The target is a nucleotidyltransferase from Bacteroidota.

Target sequence: MQEILENKKEVLKVICKTLKVQRLYAFGSVVTEKFGEDSDIDFLFSFADNLTVEEYTNNYFSLQYRLREVFNREIDLITERTLSNPYFIDSINETKELIYEA

Starting nanobody, numbered sequentially along the chain: QVQLQESGGGLVQPGGSLRLSCAASGSISSRDFRGWYRQVPGKERELVATIMPDGEELFADSARGRFTISRGNAKNTVYLQMNNLKPEDTAVYYCWSYNVNITYEPTWGQGTQVTVSS

Backbone model:
């Protein structure tokens, strides 16, 4: 796990628990040696299955907002349930690192 | 600042259809949260439908199967197509918009009245 992610591990657990995240993964440059000062951080996530549409909507923008605060950089959030490109899925699965699981 | 203007409300008979429009001006992005709430007097606003930043369309249980939501490219407009309308759909419909990179609070339109009665 990259040091930037490890240094924030405990605050990420609190955020994910509060927002009912089921799983959170990091992927892309943040899990490689290519990660730099101006790199975005890519996350793949899912929420618990029992959220109402309103909870899902609110928790999604709250998660993006809080992650941006934690890392002070652009955050790219991708949900597991809308992921459909099989080549992209394979690329993510080869590199992803688990950050949080409920 | 984003400004939102709803249109398309009105009086319709049960079983009828209406199409609501929400035109946005100002700083708007295809990655904004966009959606519709409605409010019956004396009750809290409730979510009707939303388009998420990744394009996923979500609907409240009361709307699922009867309503659709879509985004128009040229005018930063979001539409709510409401079919098979029922008296309980009578409300003021508000569009809303949110982008965390622009503001920390959602922006609301002024509302458009939808009345379903015989």
């Amino acid at each position: 796990m990259q040091e930037i992610l490890e240094n924030k591990k405990e605050v990420l657990k609190v955020i994910c628990k509060t927002l009912k995240v089921q799983r959170l993964y990091a992927f892309g440059s943040v899990v490689t040696e290519k990660f730099g000062e101006d790199s975005d951080i890519d996350f793949l996530f899912s929420f618990a299955d029992n959220l109402t549409v309103e909870e899902y909507t609110n928790n999604y923008f709250s998660l993006q907002y809080r992650l941006r605060e934690v890392f002070n950089r652009e955050i790219d959030l991708i949900t597991e349930r809308t992921l459909s490109n099989p080549y992209f899925i394979d690329s993510i699965n080869e590199t992803k690192e688990l950050i949080y699981e409920a | 600042q984003v400004q939102l203007q709803e249109s398309g409300g009105g009086l319709v008979q049960p079983g009828g259809s209406l199409r609501l429009s929400c035109a946005a001006s100002g700083s708007i992005s295809s990655r904004d949260f966009r959606g519709w709430y409605r409010q019956v007097p004396g009750k809290e606003r409730e979510l009707v439908a939303t388009i998420m930043p990744d394009g996923e369309e979500l609907f409240a249980d009361s709307a699922r199967g009867r309503f659709t939501i879509s985004r128009g490219n040229a005018k930063n407009t979001v539409y709510l197509q409401m079919n098979n309308l029922k008296p309980e759909d009578t409300a003021v419909y508000y569009c809303w918009s949110y982008n965390v990179n622009i503001t920390y609070e959602p922006t609301w339109g002024q509302g458009t009245q939808v009345t379903v009665s015989s």

All structures and outcomes here were computed, and none was measured in a laboratory.

The first design put threonine in place of the binder's Phe33, a CDR1 residue that lay against Tyr60 and Phe61 on a target helix. It was predicted to bind more weakly than the starting nanobody, which remained the working design. No reliable pose emerged. A small polar side chain probably could not cover those aromatic rings.

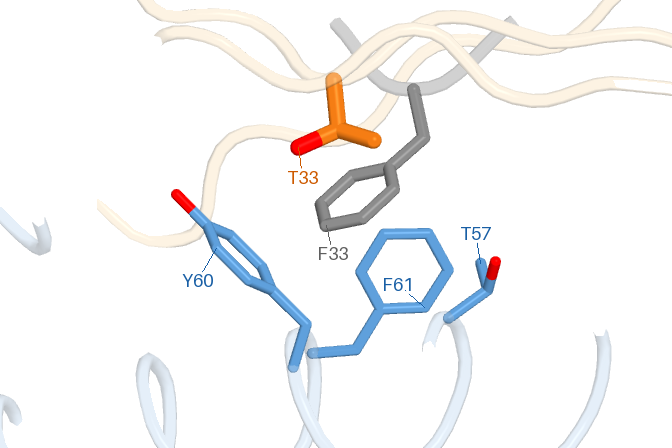
Threonine in place of Phe33 near target Tyr60 and Phe61, with the old side chain gray, the new one orange and target residues blue. Here and below, any dashes link polar atoms that lie close in one sampled model; the description keeps to bonds found in a majority of the models.

In CDR2, phenylalanine in place of Leu58 was paired with tryptophan in place of Phe59. The leucine had touched target Val53 and Tyr56, while Phe59 only grazed Val53. For predicted binding, the pair was detrimental. The model could not place the binder with confidence, perhaps because of the added bulk.

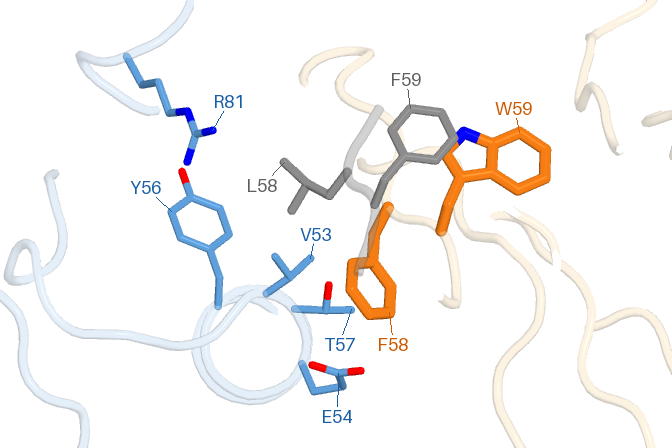
Phenylalanine and tryptophan in place of Leu58 and Phe59, near target Val53 and Tyr56.

Next came lysine in place of Phe33 and arginine in place of CDR3's Tyr98, both of which had contacted target Phe61. The modelled interaction was weaker than the working design's, with no dependable pose. Burying charges against an aromatic patch was a plausible cost, though neither mutation could be singled out.

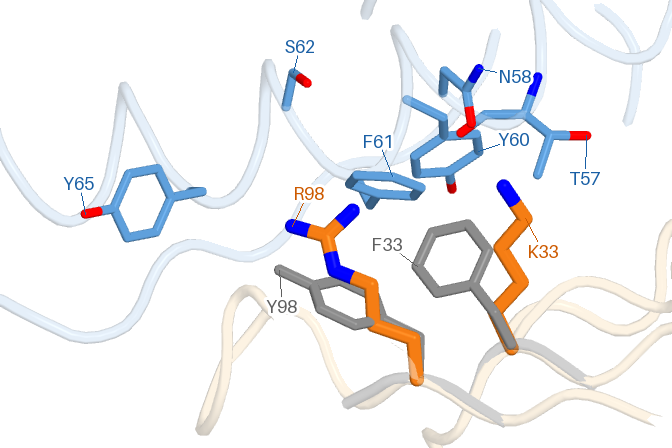
Lysine and arginine in place of Phe33 and Tyr98, laid onto the earlier pose near target Tyr60 and Phe61.

Phenylalanine in place of Leu58, the neighbor of target Val53 and Tyr56, was then tried alone. The prediction placed it below the working design, again without a settled pose. This mutation was thus unfavorable even without Trp59, suggesting little room for a ring.

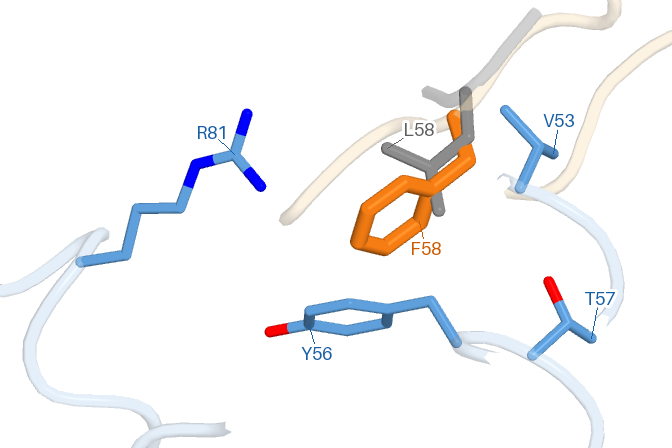
Phenylalanine in place of Leu58, near target Val53 and Tyr56.

Another design combined valine in place of Phe33, beside target Tyr60 and Phe61, with histidine in place of Tyr104, a CDR3 residue resting on target Tyr65. Predicted recognition was poorer, and the pose was uncertain. Either smaller side chain might have left aromatic surface uncovered.

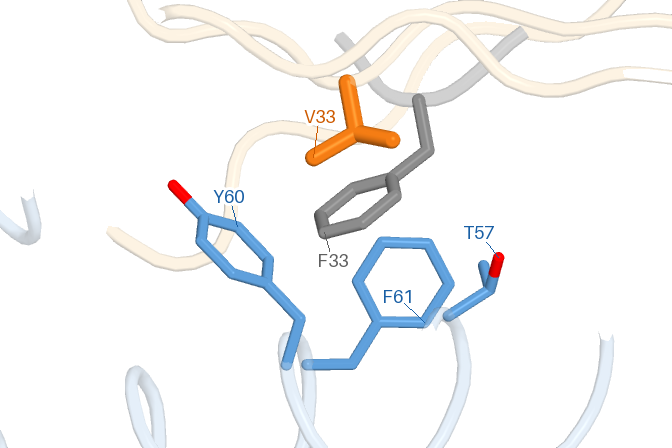
Valine in place of Phe33, near target Tyr60 and Phe61.

Phenylalanine in place of Met52 altered a CDR2 residue lying across the target's Tyr56, Thr57 and Tyr60. This variant was predicted to bind more tightly and became the working design. The ring kept those partners, while binder Asp54 gained contact with target Ile78 and hydrogen bonds to Tyr60 and the Thr79 backbone. A rigid ring probably fitted the tyrosines better than flexible methionine, helping to seat the loop.

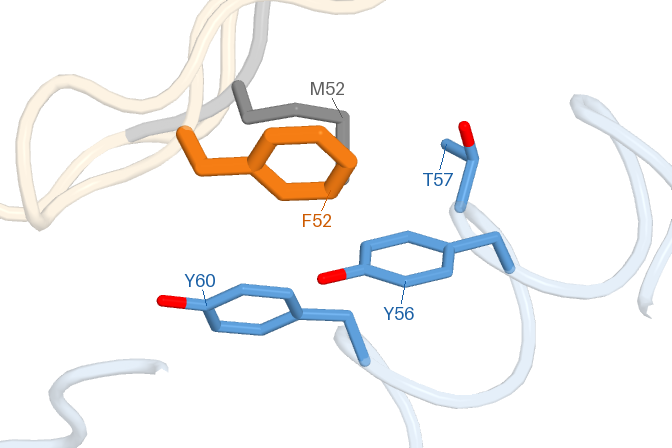
Phenylalanine in place of Met52, near target Tyr56, Thr57 and Tyr60.

In CDR3, serines were put in place of Asn101 and Thr103. The asparagine had hydrogen-bonded to target Arg68 and touched Glu74, whereas the threonine had no steady partner. The pair was beneficial to computed binding and was carried forward. Ser101 hydrogen-bonded to both Arg68 and Glu74, Ser103 brushed target Phe61, and binder Arg31 gained a hydrogen bond to the target's Ile75 backbone. Better polar pairing may have helped, but neither serine was tested alone.

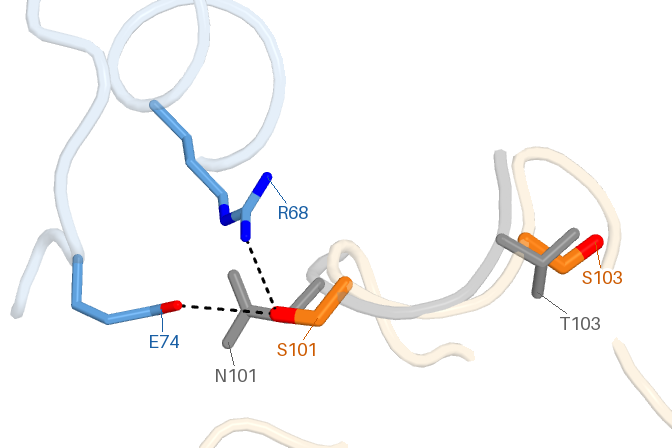
Serines in place of Asn101 and Thr103, near target Arg68 and Glu74.

Isoleucine in place of Arg31 was then combined with valine in place of Tyr104. The CDR1 arginine had formed salt bridges with target Asp40, Glu74 and Asp76, and the tyrosine had packed against and hydrogen-bonded to target Tyr65. The predicted interaction was far weaker than the working design's, and no trustworthy pose remained. Losing charge pairing, aromatic contact or both could have been responsible.

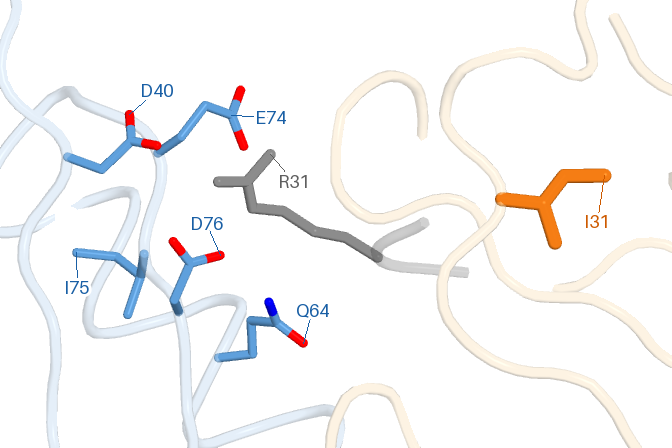
Isoleucine in place of Arg31, laid onto the earlier pose near target Asp40, Glu74 and Asp76.

Glutamate in place of Pro53 changed a CDR2 residue that sat against target Tyr60. The calculation put this design far below the working design and gave no clear pose. Proline probably both shaped the loop and offered the ring a nonpolar surface, roles for which glutamate is poorly suited.

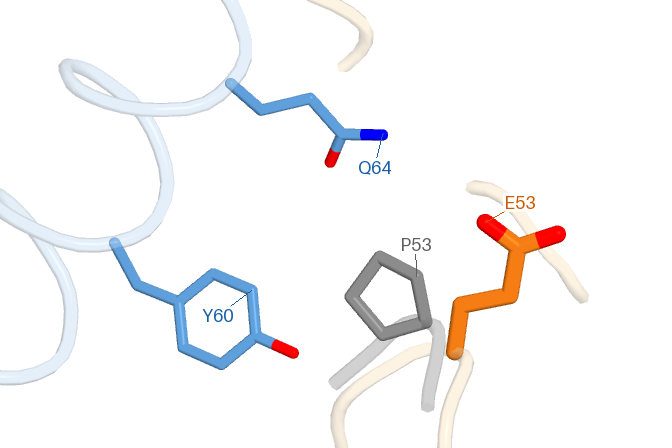
Glutamate in place of Pro53, laid onto the earlier pose near target Tyr60 and Gln64.

With alanine in place of Phe52, which covered target Tyr56, Thr57 and Tyr60, modelled recognition was far poorer. The binder had no convincing pose. A methyl group presumably left a gap that methionine had filled adequately and phenylalanine better.

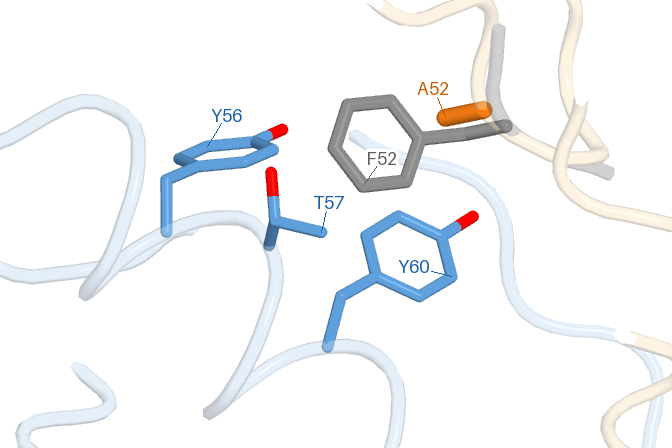
Alanine in place of Phe52, near target Tyr56, Thr57 and Tyr60.

Asparagine in place of Arg31 changed only the partner of the target's acidic Asp40, Glu74 and Asp76. The variant was expected to bind more weakly than the working design. Asn31 merely skimmed Glu74, and the salt bridges vanished, as did the contacts of binder Pro53 with Tyr60 and Ser101 with Glu74. The acidic cluster apparently called for length and positive charge.

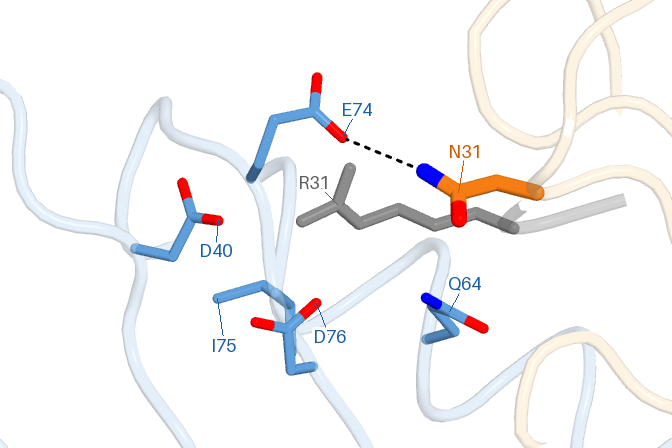
Asparagine in place of Arg31, near target Asp40, Glu74 and Asp76.

Leucine in place of Pro53 came together with valine in place of Tyr104, altering the neighbors of target Tyr60 and Tyr65, respectively. The combination was highly detrimental to predicted binding and yielded no reliable pose. A disturbed CDR2 shape or the missing ring could each have contributed.

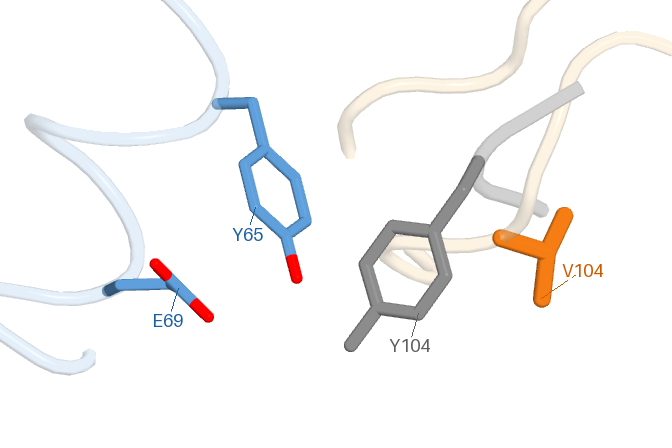
Valine in place of Tyr104, near target Tyr65 and Glu69.

A further CDR3 design carried isoleucine in place of Asn99, which lightly touched target Phe61, and tryptophan in place of Val100, which lay against Phe61, Gln64 and Tyr65. Its computed interaction roughly matched that of the working design, which was retained. Ile99 found no steady partner, Trp100 lay instead against target Arg68 and Glu74, and Ser101 lost its bond to Glu74. Gains and losses seemed to cancel.

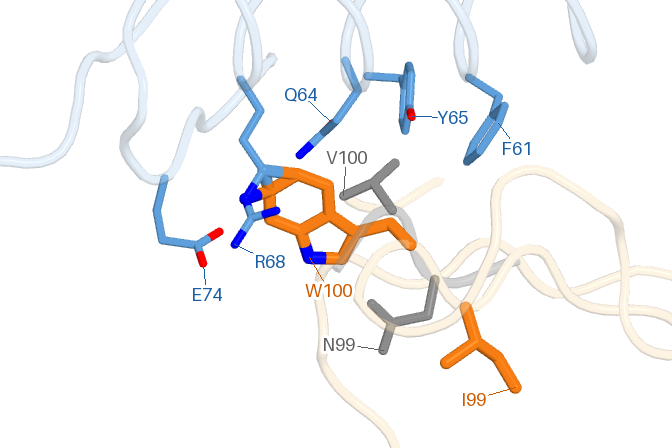
Isoleucine and tryptophan in place of Asn99 and Val100, near target Phe61, Tyr65, Arg68 and Glu74.

In CDR2, aspartate in place of Glu56 was paired with alanine in place of Leu58. The glutamate had hydrogen-bonded to target Tyr56, touched Thr82 and formed a salt bridge with Arg81, while the leucine had contacted Val53 and Tyr56. The prediction placed this variant far above the working design, which it replaced.

Asp56 kept the glutamate's partners and added a hydrogen bond to target Thr79, and Ala58 touched only Tyr56. The binder's framework Leu47 reached target Thr57 and its Glu57 backbone bonded to Arg81, although Arg31 lost its bond to Ile75. The shorter side chains probably let CDR2 settle closer.

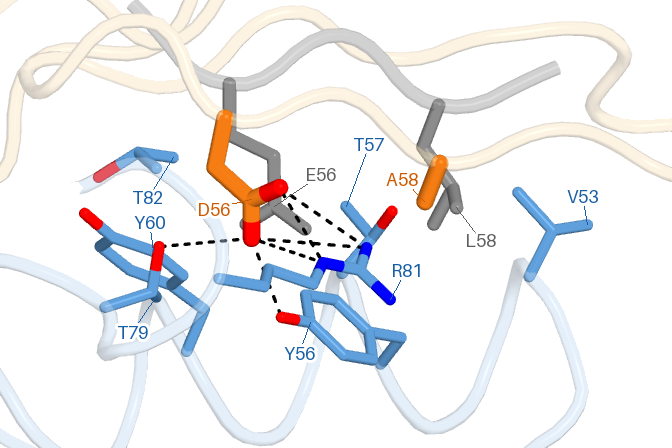
Aspartate and alanine in place of Glu56 and Leu58, near target Tyr56, Thr79 and Arg81.

Leucine in place of Ala58, beside target Tyr56, then reversed one of those mutations. Predicted recognition was far poorer, so alanine stayed. Leucine regained target Val53, and some contacts appeared elsewhere, but binder Leu47 lost Thr57, and Asp56 lost its packing against Tyr56 and its bond to Thr79. Alanine therefore mattered, at least alongside Asp56. As with phenylalanine earlier, bulk here seemed to obstruct a close fit.

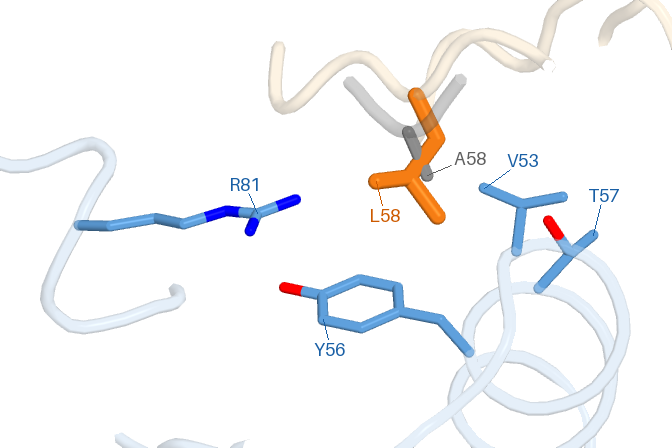
Leucine in place of Ala58, near target Val53, Tyr56 and Thr57.

Tyrosine in place of Phe33 added a hydroxyl to the ring facing target Tyr60 and Phe61. This variant and the working design were predicted to bind about equally, and it was not adopted. Tyr33 preserved the packing and hydrogen-bonded to target Gln64. The ring seemed to be what counted, and the new bond may only have replaced one to water.

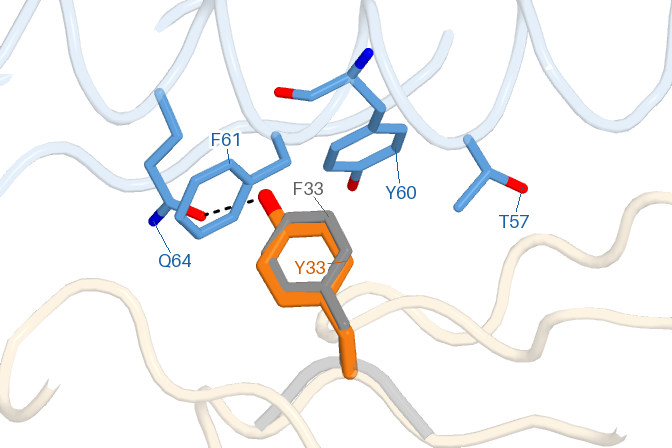
Tyrosine in place of Phe33, near target Tyr60, Phe61 and Gln64.

Threonine in place of Glu57 changed a CDR2 residue whose backbone hydrogen-bonded to target Arg81. For modelled binding the mutation was essentially neutral, and glutamate was kept. The bond persisted, as suited a contact made without the side chain.

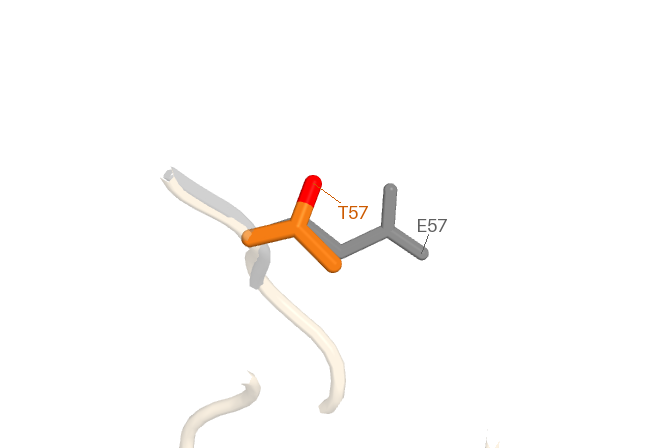
Threonine in place of Glu57, with no target residue close enough to be drawn.

Tyrosine in place of Phe33, next to target Tyr60 and Phe61, was also combined with leucine in place of Tyr98, another neighbor of Phe61. The predicted interaction was about as strong as that of the working design, which stood. Tyr33 again bonded to target Gln64, and Leu98 maintained contact with Phe61, suggesting that a nonpolar side chain sufficed at position 98.

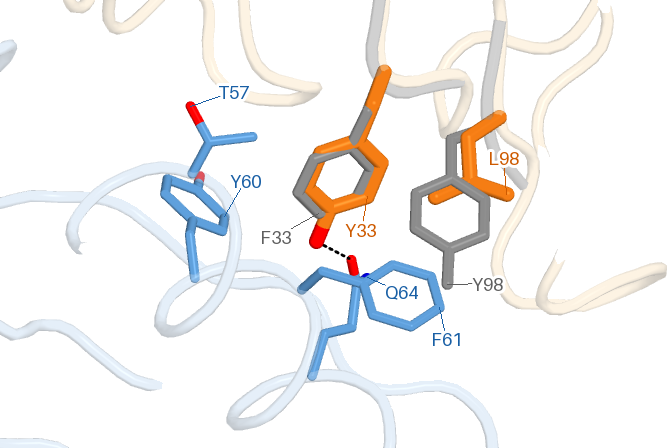
Tyrosine and leucine in place of Phe33 and Tyr98, near target Tyr60, Phe61 and Gln64.

The best design overall carried Phe52, Asp56, Ala58, Ser101 and Ser103. It had a confidently modelled interface and was predicted to bind far better than the starting nanobody.

Final sequence: QVQLQESGGGLVQPGGSLRLSCAASGSISSRDFRGWYRQVPGKERELVATIFPDGDEAFADSARGRFTISRGNAKNTVYLQMNNLKPEDTAVYYCWSYNVSISYEPTWGQGTQVTVSS

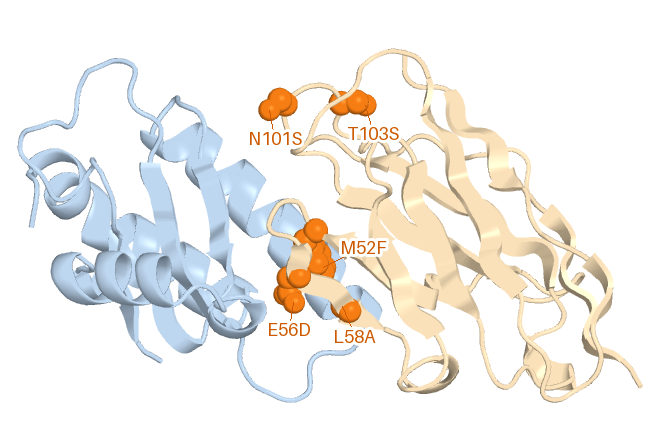
The final complex, with the target pale blue, the binder pale orange and the side chains that differ from the start as orange spheres.

The predictions favored a binder that covered the target's helical face of Tyr56, Thr57, Tyr60, Phe61 and Tyr65. This meant phenylalanine at binder position 52, phenylalanine or tyrosine at 33, proline at 53, and tyrosine or leucine at 98. Tyr104 appeared worth keeping, although it was never changed alone.

Around that core, they favored Arg31 against the target's acidic cluster, Asp54 and Asp56 toward target Thr79, Arg81 and Thr82, and a small residue at binder position 58. Serines at 101 and 103 were favored as a pair, while positions 57, 99 and 100 tolerated the mutations tried. The changes to avoid, according to the predictions, were shrinking the side chains at 33 or 52, introducing charge against the aromatic face, replacing Pro53, removing the charge at 31 and adding bulk at 58.